The target was a bacterial DUF2185 domain-containing protein.

Target sequence: MEENKLIPFTDAPDTAVITCCHVTDDGAPVLYVSHDEDDGMWQFLCGGEHSEDEARIVSLRYIYELDHSVGLLKDMPCGSYAERESPAEEWIVNG

Starting nanobody, numbered sequentially: QVQLQESGGGLVQAGGSLRLSCAASGTISSSYLMGWYRQAPGKEREFVATIFSDIFTKYADSVKGRFTISRDNAKNTVYLQMNSLKPEDTAVYYCAVVEFGGEYFRRKPSYWGQGTQVTVSS

Modelled complex:
């Protein structure tokens, strides 16, 4: 399979992904990643509690450039999610 | 309040193309997620494509590379260009405004069009 040379995901770099304002505005690390079953959207969240008005849409490239470690999750299937306690810890994938 | 009206459906042979339009009556912010969904007879409505701010898009795997969603905010209109159509694409296609729900940001389609029929014959 040919990889996209800009990011390791098979999705295009300008693909819409969901994050939270804590990641975009407050410098919070990405601690929760999901690959959602209903529409295949990826989410990259701070891992805390959210209200719906805290959702933000960015490009997949933006998230990858913010935190290359999310690339380790590129093969995570729809319906699964991953968590970690800090950027220094390994991802734990749950399905 | 937003009302959505789809158009551009019809009968087409496999391999053909159609362009669907979704015109809004009312104000739609460019910050909304807009999407296309489809429902084949006897099946549940399924996701096809979504667009945010006329730039960022996401497609269902089954249509990736064949369908293109686009948005013209000046005309309050979202489009779905459907190329290389297959009989499996036969469905009623619905345009939707999509909101976020809950703390896990579930995609909640909140306003729906009436739908436009697409029939792809072999």
């Amino acid at each position: 399979m040919e990889e996209n040379k800009l990011i390791p995901f098979t999705d295009a770099p300008d693909t819409a992904v969901i994050t939270c304002c804590h990641v975009t505005d407050d410098g919070a690390p990405v601690l929760y990643v999901s690959h959602d079953e209903d529409d295949g959207m990826w989410q990259f969240l701070c891992g805390g509690e959210h209200s719906e008005d805290e959702a933000r849409i960015v490009s997949l490239r933006y998230i990858y450039e913010l935190d290359h470690s999310v690339g380790l999750l590129k093969d995570m299937p729809c319906g699964s999610y991953a968590e970690r306690e800090s950027p220094a810890e390994e991802w734990i994938v749950n399905g | 309040q937003v009302q959505l009206q789809e158009s551009g459906g019809g009968l087409v042979q496999a391999g053909g193309s159609l362009r669907l339009s979704c015109a809004a009556s009312g104000t739609i912010s460019s910050s909304y997620l807009m999407g296309w969904y489809r429902q084949a007879p006897g099946k549940e409505r399924e996701f096809v494509a979504t667009i945010f701010s006329d730039i960022f898009t996401k497609y269902a795997d089954s249509v990736k590379g064949r369908f293109t969603i686009s948005r013209d905010n000046a005309k309050n209109t979202v489009y779905l260009q459907m190329n290389s159509l297959k009989p499996e694409d036969t469905a009623v296609y619905y345009c939707a405004v999509v909101e976020f729900g809950g703390e896990y940001f579930r995609r909640k389609p909140s306003y729906w069009g009436q739908g436009t029929q697409v029939t792809v014959s072999s």

All structures and outcomes here are predictions from computation, and none was checked by experiment.

The first round introduced G101M/R107A into CDR3. Gly101 grazed target Glu52, while Arg107 formed salt bridges with target Asp36 and Asp39 and packed against Ile18, Asp36 and Met41. The pair was predicted to be severely damaging. No reliable binding pose emerged, plausibly because alanine cannot pair with the aspartates, although the methionine may have contributed.

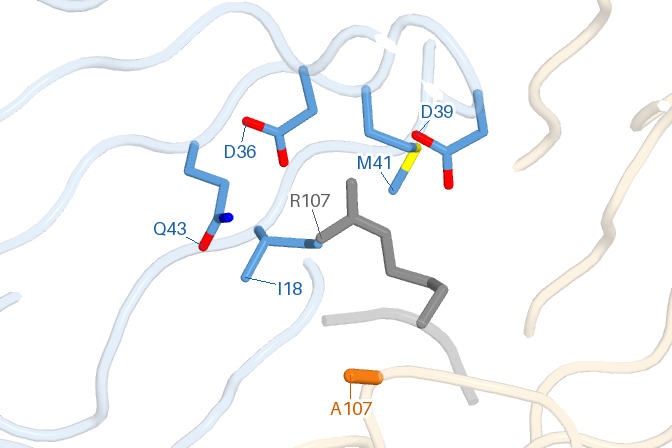
R107A overlaid on the earlier pose near target Asp36 and Asp39, with the old side chain gray, the new one orange and target residues blue. Only one of the repeated predictions is pictured each time, with dashes for its possible hydrogen bonds; the text counts only contacts that most of the models share.

E103Q changed a CDR3 glutamate that lay near the like-charged target Glu49, rested against His50 and hydrogen-bonded to it through the backbone. Predicted affinity fell sharply. The variant could not be placed with confidence, and the contacts do not explain why, since removing the charge should have eased repulsion.

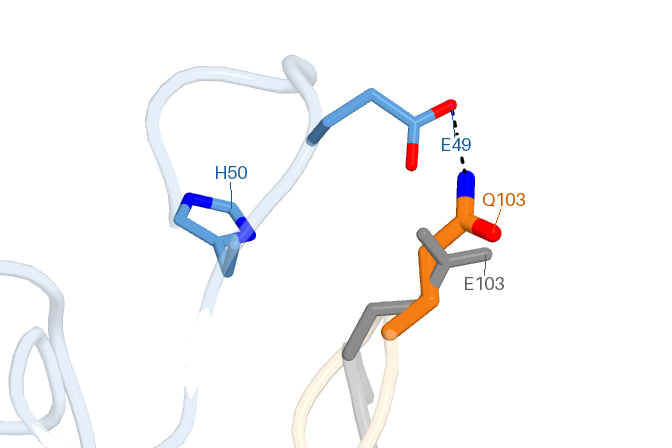
E103Q beside target Glu49 and His50.

Next came D54N/K58H in CDR2. Asp54 had no persistent partner; Lys58 formed a salt bridge with target Asp11, hydrogen-bonded to the Gly40 backbone and packed against Gly40 and Met41. Predicted binding was improved, and this became the running best. Asn54 remained without a partner, while His58 gave up the salt bridge, kept the packing and hydrogen-bonded to the backbone of Asp39 and Met41. Histidine may fit that backbone better, though losing a negative charge at position 54 could also help against this acidic target.

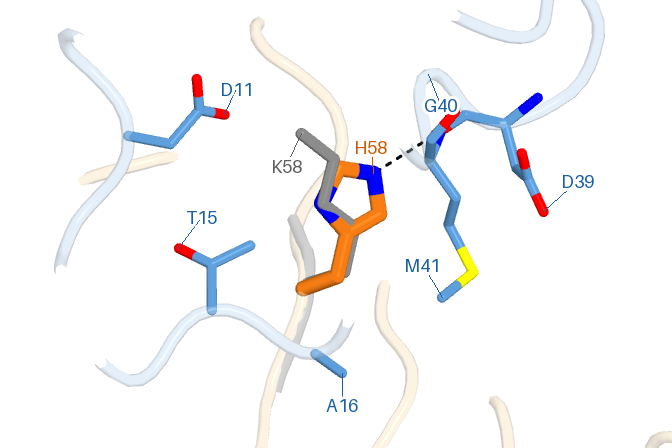
K58H with target Asp11, Asp39, Gly40 and Met41.

E103N/R107Y replaced the glutamate against target His50 and the arginine bridging Asp36 and Asp39. The result was a large predicted loss. No dependable pose was found; tyrosine lacks the charge for those salt bridges, but either mutation could have been responsible.

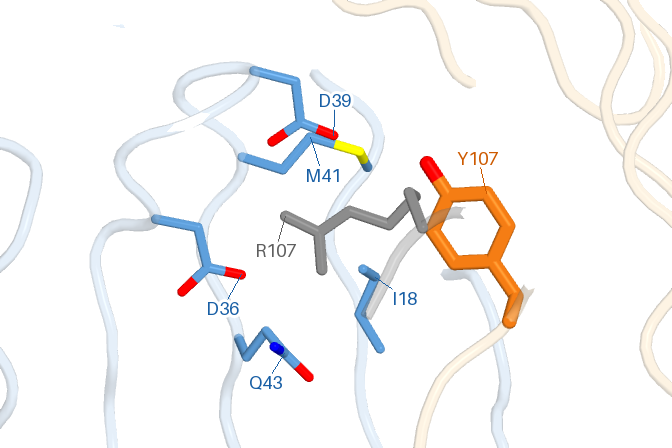
R107Y overlaid on the earlier pose near target Ile18, Asp36, Asp39 and Met41.

G101V added a branched side chain where the binder only brushed target Glu52. It was predicted to be advantageous and joined the running best. Valine made no more contact than glycine had, so the benefit may have come from restricting the flexibility of CDR3.

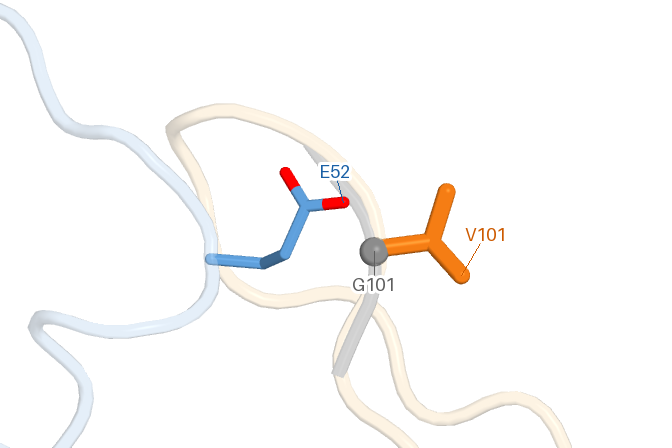
G101V beside target Glu52.

F56W/F105L altered two aromatic residues. Phe56 in CDR2 lay against target Ala16, Val58 and Ser59, and Phe105 in CDR3 against Ile18, Cys20, Leu45, His50, Glu52, Glu54 and Ala55. The variant was predicted to bind far more weakly. Trp56 added Ile57, but Leu105 retained only His50 and Ala55. Binder Arg107 gained a hydrogen bond to Gln43, while Thr57 lost its backbone bond to Ala16, His58 its packing on Gly40 and Lys64 its salt bridge to Asp11. Leucine probably underfilled the phenylalanine's site, though its effect was not isolated.

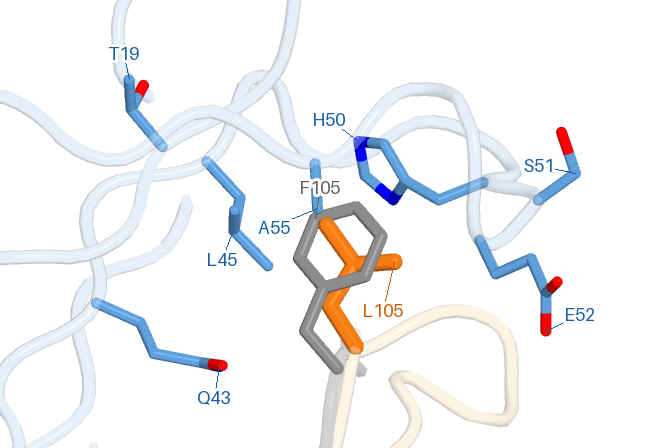
F105L among target Leu45, His50, Glu52 and Ala55.

S53W enlarged a CDR2 residue with no lasting target contact. Predicted binding was reduced. The tryptophan found no partner either, although binder Phe52 newly touched target Ala16 and Met41. The contacts offer no clear cause.

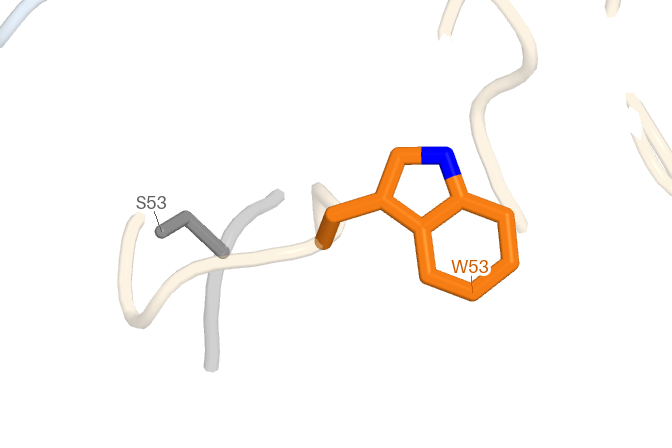
S53W, with no target residue close enough to be drawn.

In the following round, Y104R replaced a CDR3 tyrosine that packed against target Tyr32 and made a backbone hydrogen bond to Gln43. The mutation was predicted to be tolerated, and the running best stayed as it was. Arginine preserved both interactions and added a hydrogen bond to Tyr32, suggesting that a long side chain can substitute for the ring.

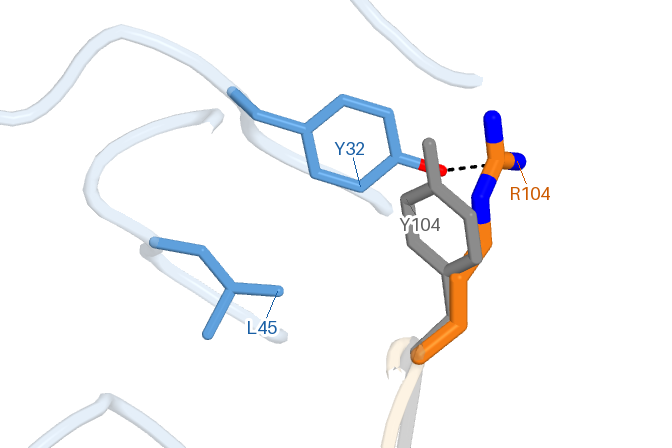
Y104R near target Tyr32 and Leu45.

R107Q put a neutral side chain in place of the arginine paired with target Asp36 and Asp39. Predicted affinity dropped steeply. Gln107 still touched Ile18 and hydrogen-bonded to Asp39, and binder Phe56 picked up Ile57, but the salt bridges and the packing on Asp36 and Met41 disappeared. This single mutation suggested that arginine's charge and reach matter, consistent with the alanine and tyrosine variants.

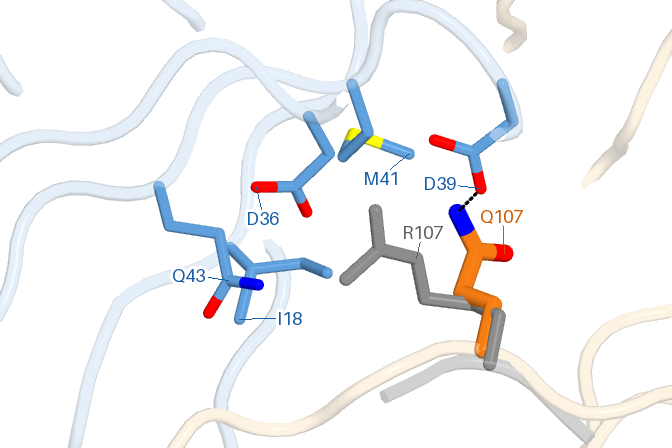
R107Q facing target Ile18, Asp36, Asp39 and Met41.

F56T/G102L changed the ring against target Ala16, Val58 and Ser59, along with a CDR3 glycine that skimmed Glu52. A predicted loss followed. Thr56 reached only Ala16 and Leu102 added nothing, although binder His58 gained contact with Thr15. Threonine may be too small for this patch, or the loop may need glycine's flexibility at position 102.

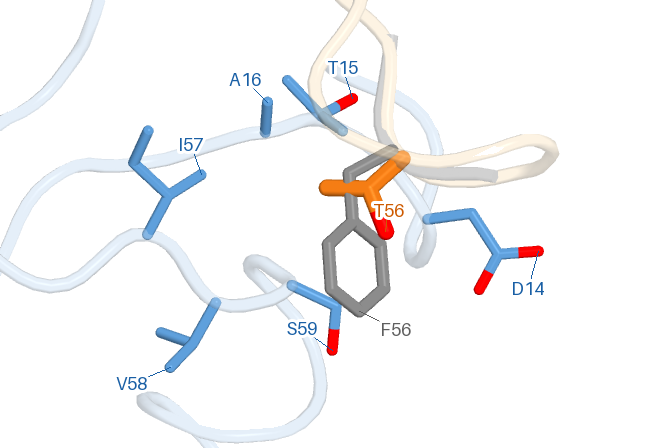
F56T near target Ala16, Val58 and Ser59.

T57G removed the side chain of a CDR2 residue whose backbone hydrogen-bonded to that of target Ala16. The design was predicted to bind more weakly. That bond vanished, binder Leu33 and Phe100 left target Ile57, and His58 stopped packing on Gly40, while Phe100 gained Glu52. Glycine probably made the backbone too mobile to hold the pairing.

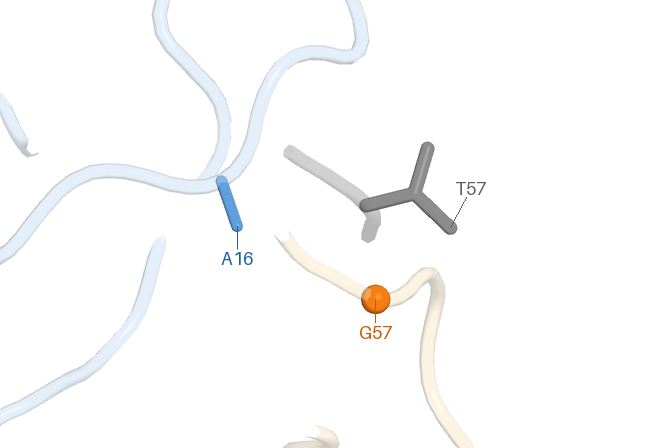
T57G opposite target Ala16.

L33W/T57Y placed aromatic rings at CDR1 Leu33, which touched target Ile57, and at the threonine paired with Ala16. Predicted binding was greatly reduced. Yet Tyr57 kept the backbone bond, Trp33 held Ile57 and added Met41, and binder Phe56 also reached Ile57. The added bulk may have caused strain, but the contacts do not account for the loss.

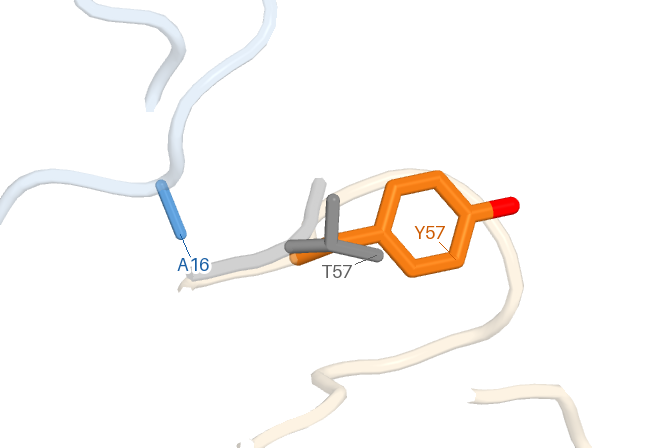
T57Y opposite target Ala16.

Y104K returned to the tyrosine lying against target Tyr32 and bonded to Gln43. Predicted binding was essentially unchanged, and the mutation was not kept. Lysine maintained both interactions, presumably because its long chain can pack and the hydrogen bond needs only the backbone.

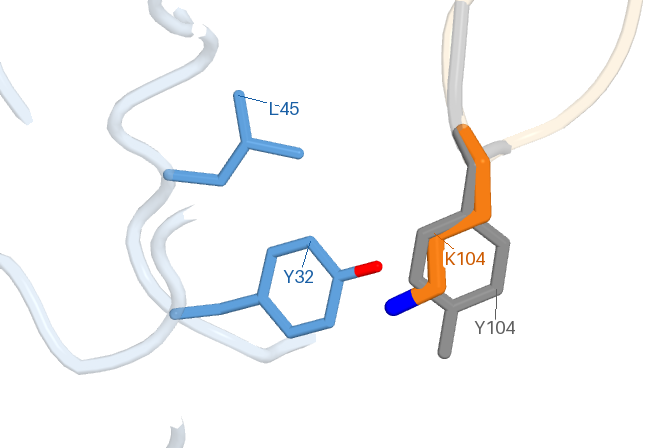
Y104K near target Tyr32 and Leu45.

F56H/F100S made two phenylalanines polar: the one against target Ala16, Val58 and Ser59, and one in CDR3 covering Ile18, Ala55 and Ile57. The predicted loss was large. His56 kept the same partners, whereas Ser100 barely reached Ile18, Glu52 and Ala55, and binder Glu103 no longer packed on His50. Uncovering the hydrophobic patch at position 100 was the likelier cause, though it was not tested alone.

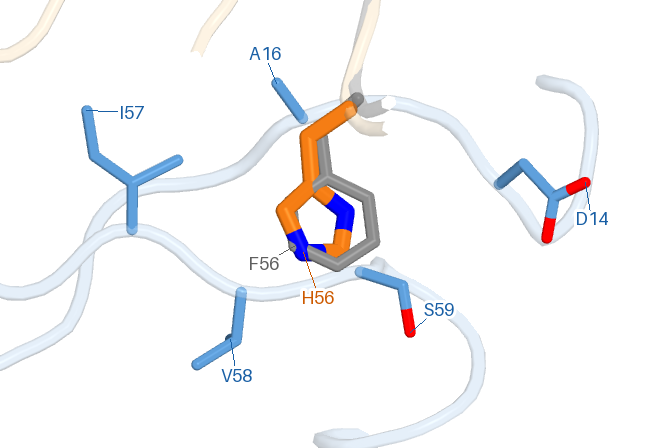
F56H near target Ala16, Val58 and Ser59.

T50W/F52I changed CDR2 residues that touched target Met41 and Ile57, respectively. The combination was predicted to be damaging. Both contacts persisted, Trp50 added Asp39 and binder Phe56 added Ile57, but His58 lost its packing on Gly40. The tryptophan may have crowded the histidine, or isoleucine may have fitted less well than the ring.

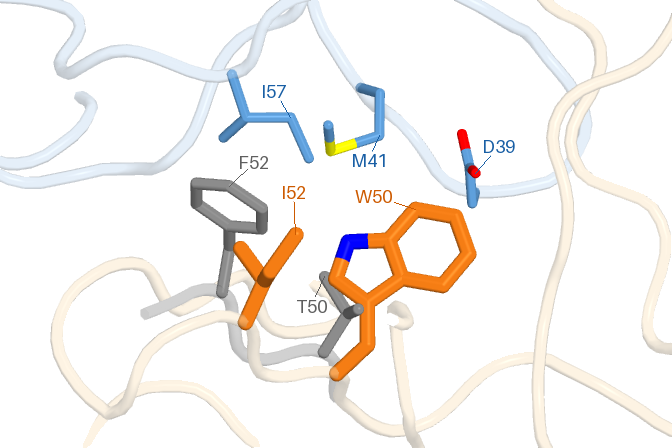
T50W/F52I with target Asp39, Met41 and Ile57.

F56Y added a hydroxyl to the ring resting on target Ala16, Val58 and Ser59. Predicted affinity held about level, leaving the running best in place. Tyrosine touched the same residues, and its hydroxyl apparently found no partner.

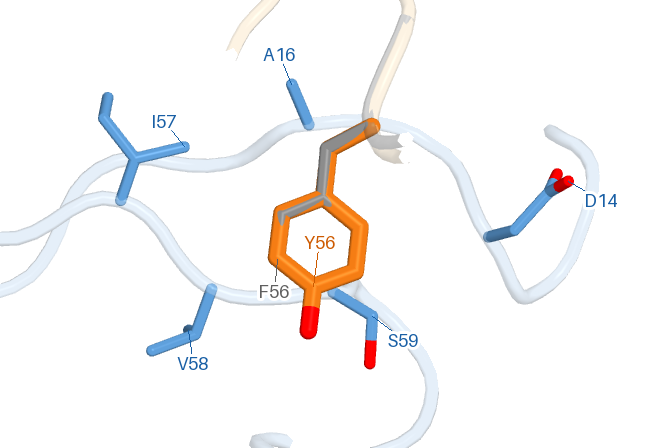
F56Y near target Ala16, Val58 and Ser59.

F56L/E103S replaced that same ring and the glutamate lying against target His50, near Glu49. The pair produced a predicted gain and became the running best. Leu56 kept the ring's partners and added Asp14 and Ile57, while binder Thr57 gained a backbone hydrogen bond to Asp14. Ser103 retained the His50 interactions, added a hydrogen bond to its backbone and removed the like-charge pairing. Either mutation could be responsible; given the E103Q result, any benefit from serine probably involved its size or hydroxyl beyond charge removal.

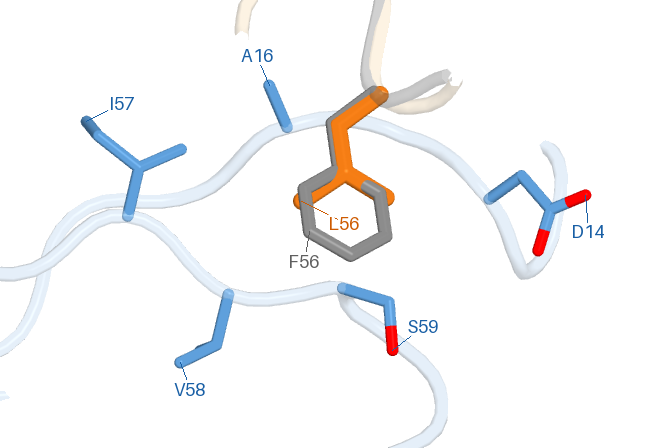
F56L among target Asp14, Ala16, Ile57, Val58 and Ser59.

The best design overall carried D54N/F56L/K58H/G101V/E103S. It had a confidently modelled interface and was predicted to bind much more tightly than the starting nanobody.

Final sequence: QVQLQESGGGLVQAGGSLRLSCAASGTISSSYLMGWYRQAPGKEREFVATIFSNILTHYADSVKGRFTISRDNAKNTVYLQMNSLKPEDTAVYYCAVVEFVGSYFRRKPSYWGQGTQVTVSS

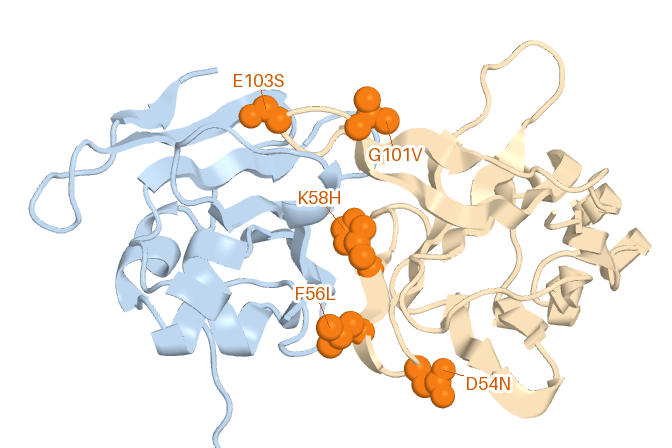
The final complex, with the target pale blue, the binder pale orange and side chains that differ from the start as orange spheres.

For this target, the predictions favor a CDR3 with arginine at 107 to pair with target Asp36 and Asp39, and phenylalanines at 100 and 105 to cover the surface around Ile18 and Ala55. The evidence for the phenylalanines comes from paired mutations. Valine is preferred to glycine at 101, serine suits 103 in combination with Leu56, and 104 accepts tyrosine, arginine or lysine against target Tyr32.

In CDR2, they favor leucine at 56 along the target's Ala16 and Ile57 to Ser59 strands, threonine at 57 for backbone pairing with Asp14 and Ala16, and histidine at 58, introduced with Asn54, against the backbone from Asp39 to Met41. Framework Phe47 and Lys64 also meet target Asp39 and Asp11, respectively, but were never varied.

The predictions argue against a neutral residue at 107, glutamine at 103, glycine at 57 and smaller side chains at 100 or 105. Added bulk also warrants caution: every variant with tryptophan at 33, 50, 53 or 56 was predicted to bind more weakly, even when it made new contacts.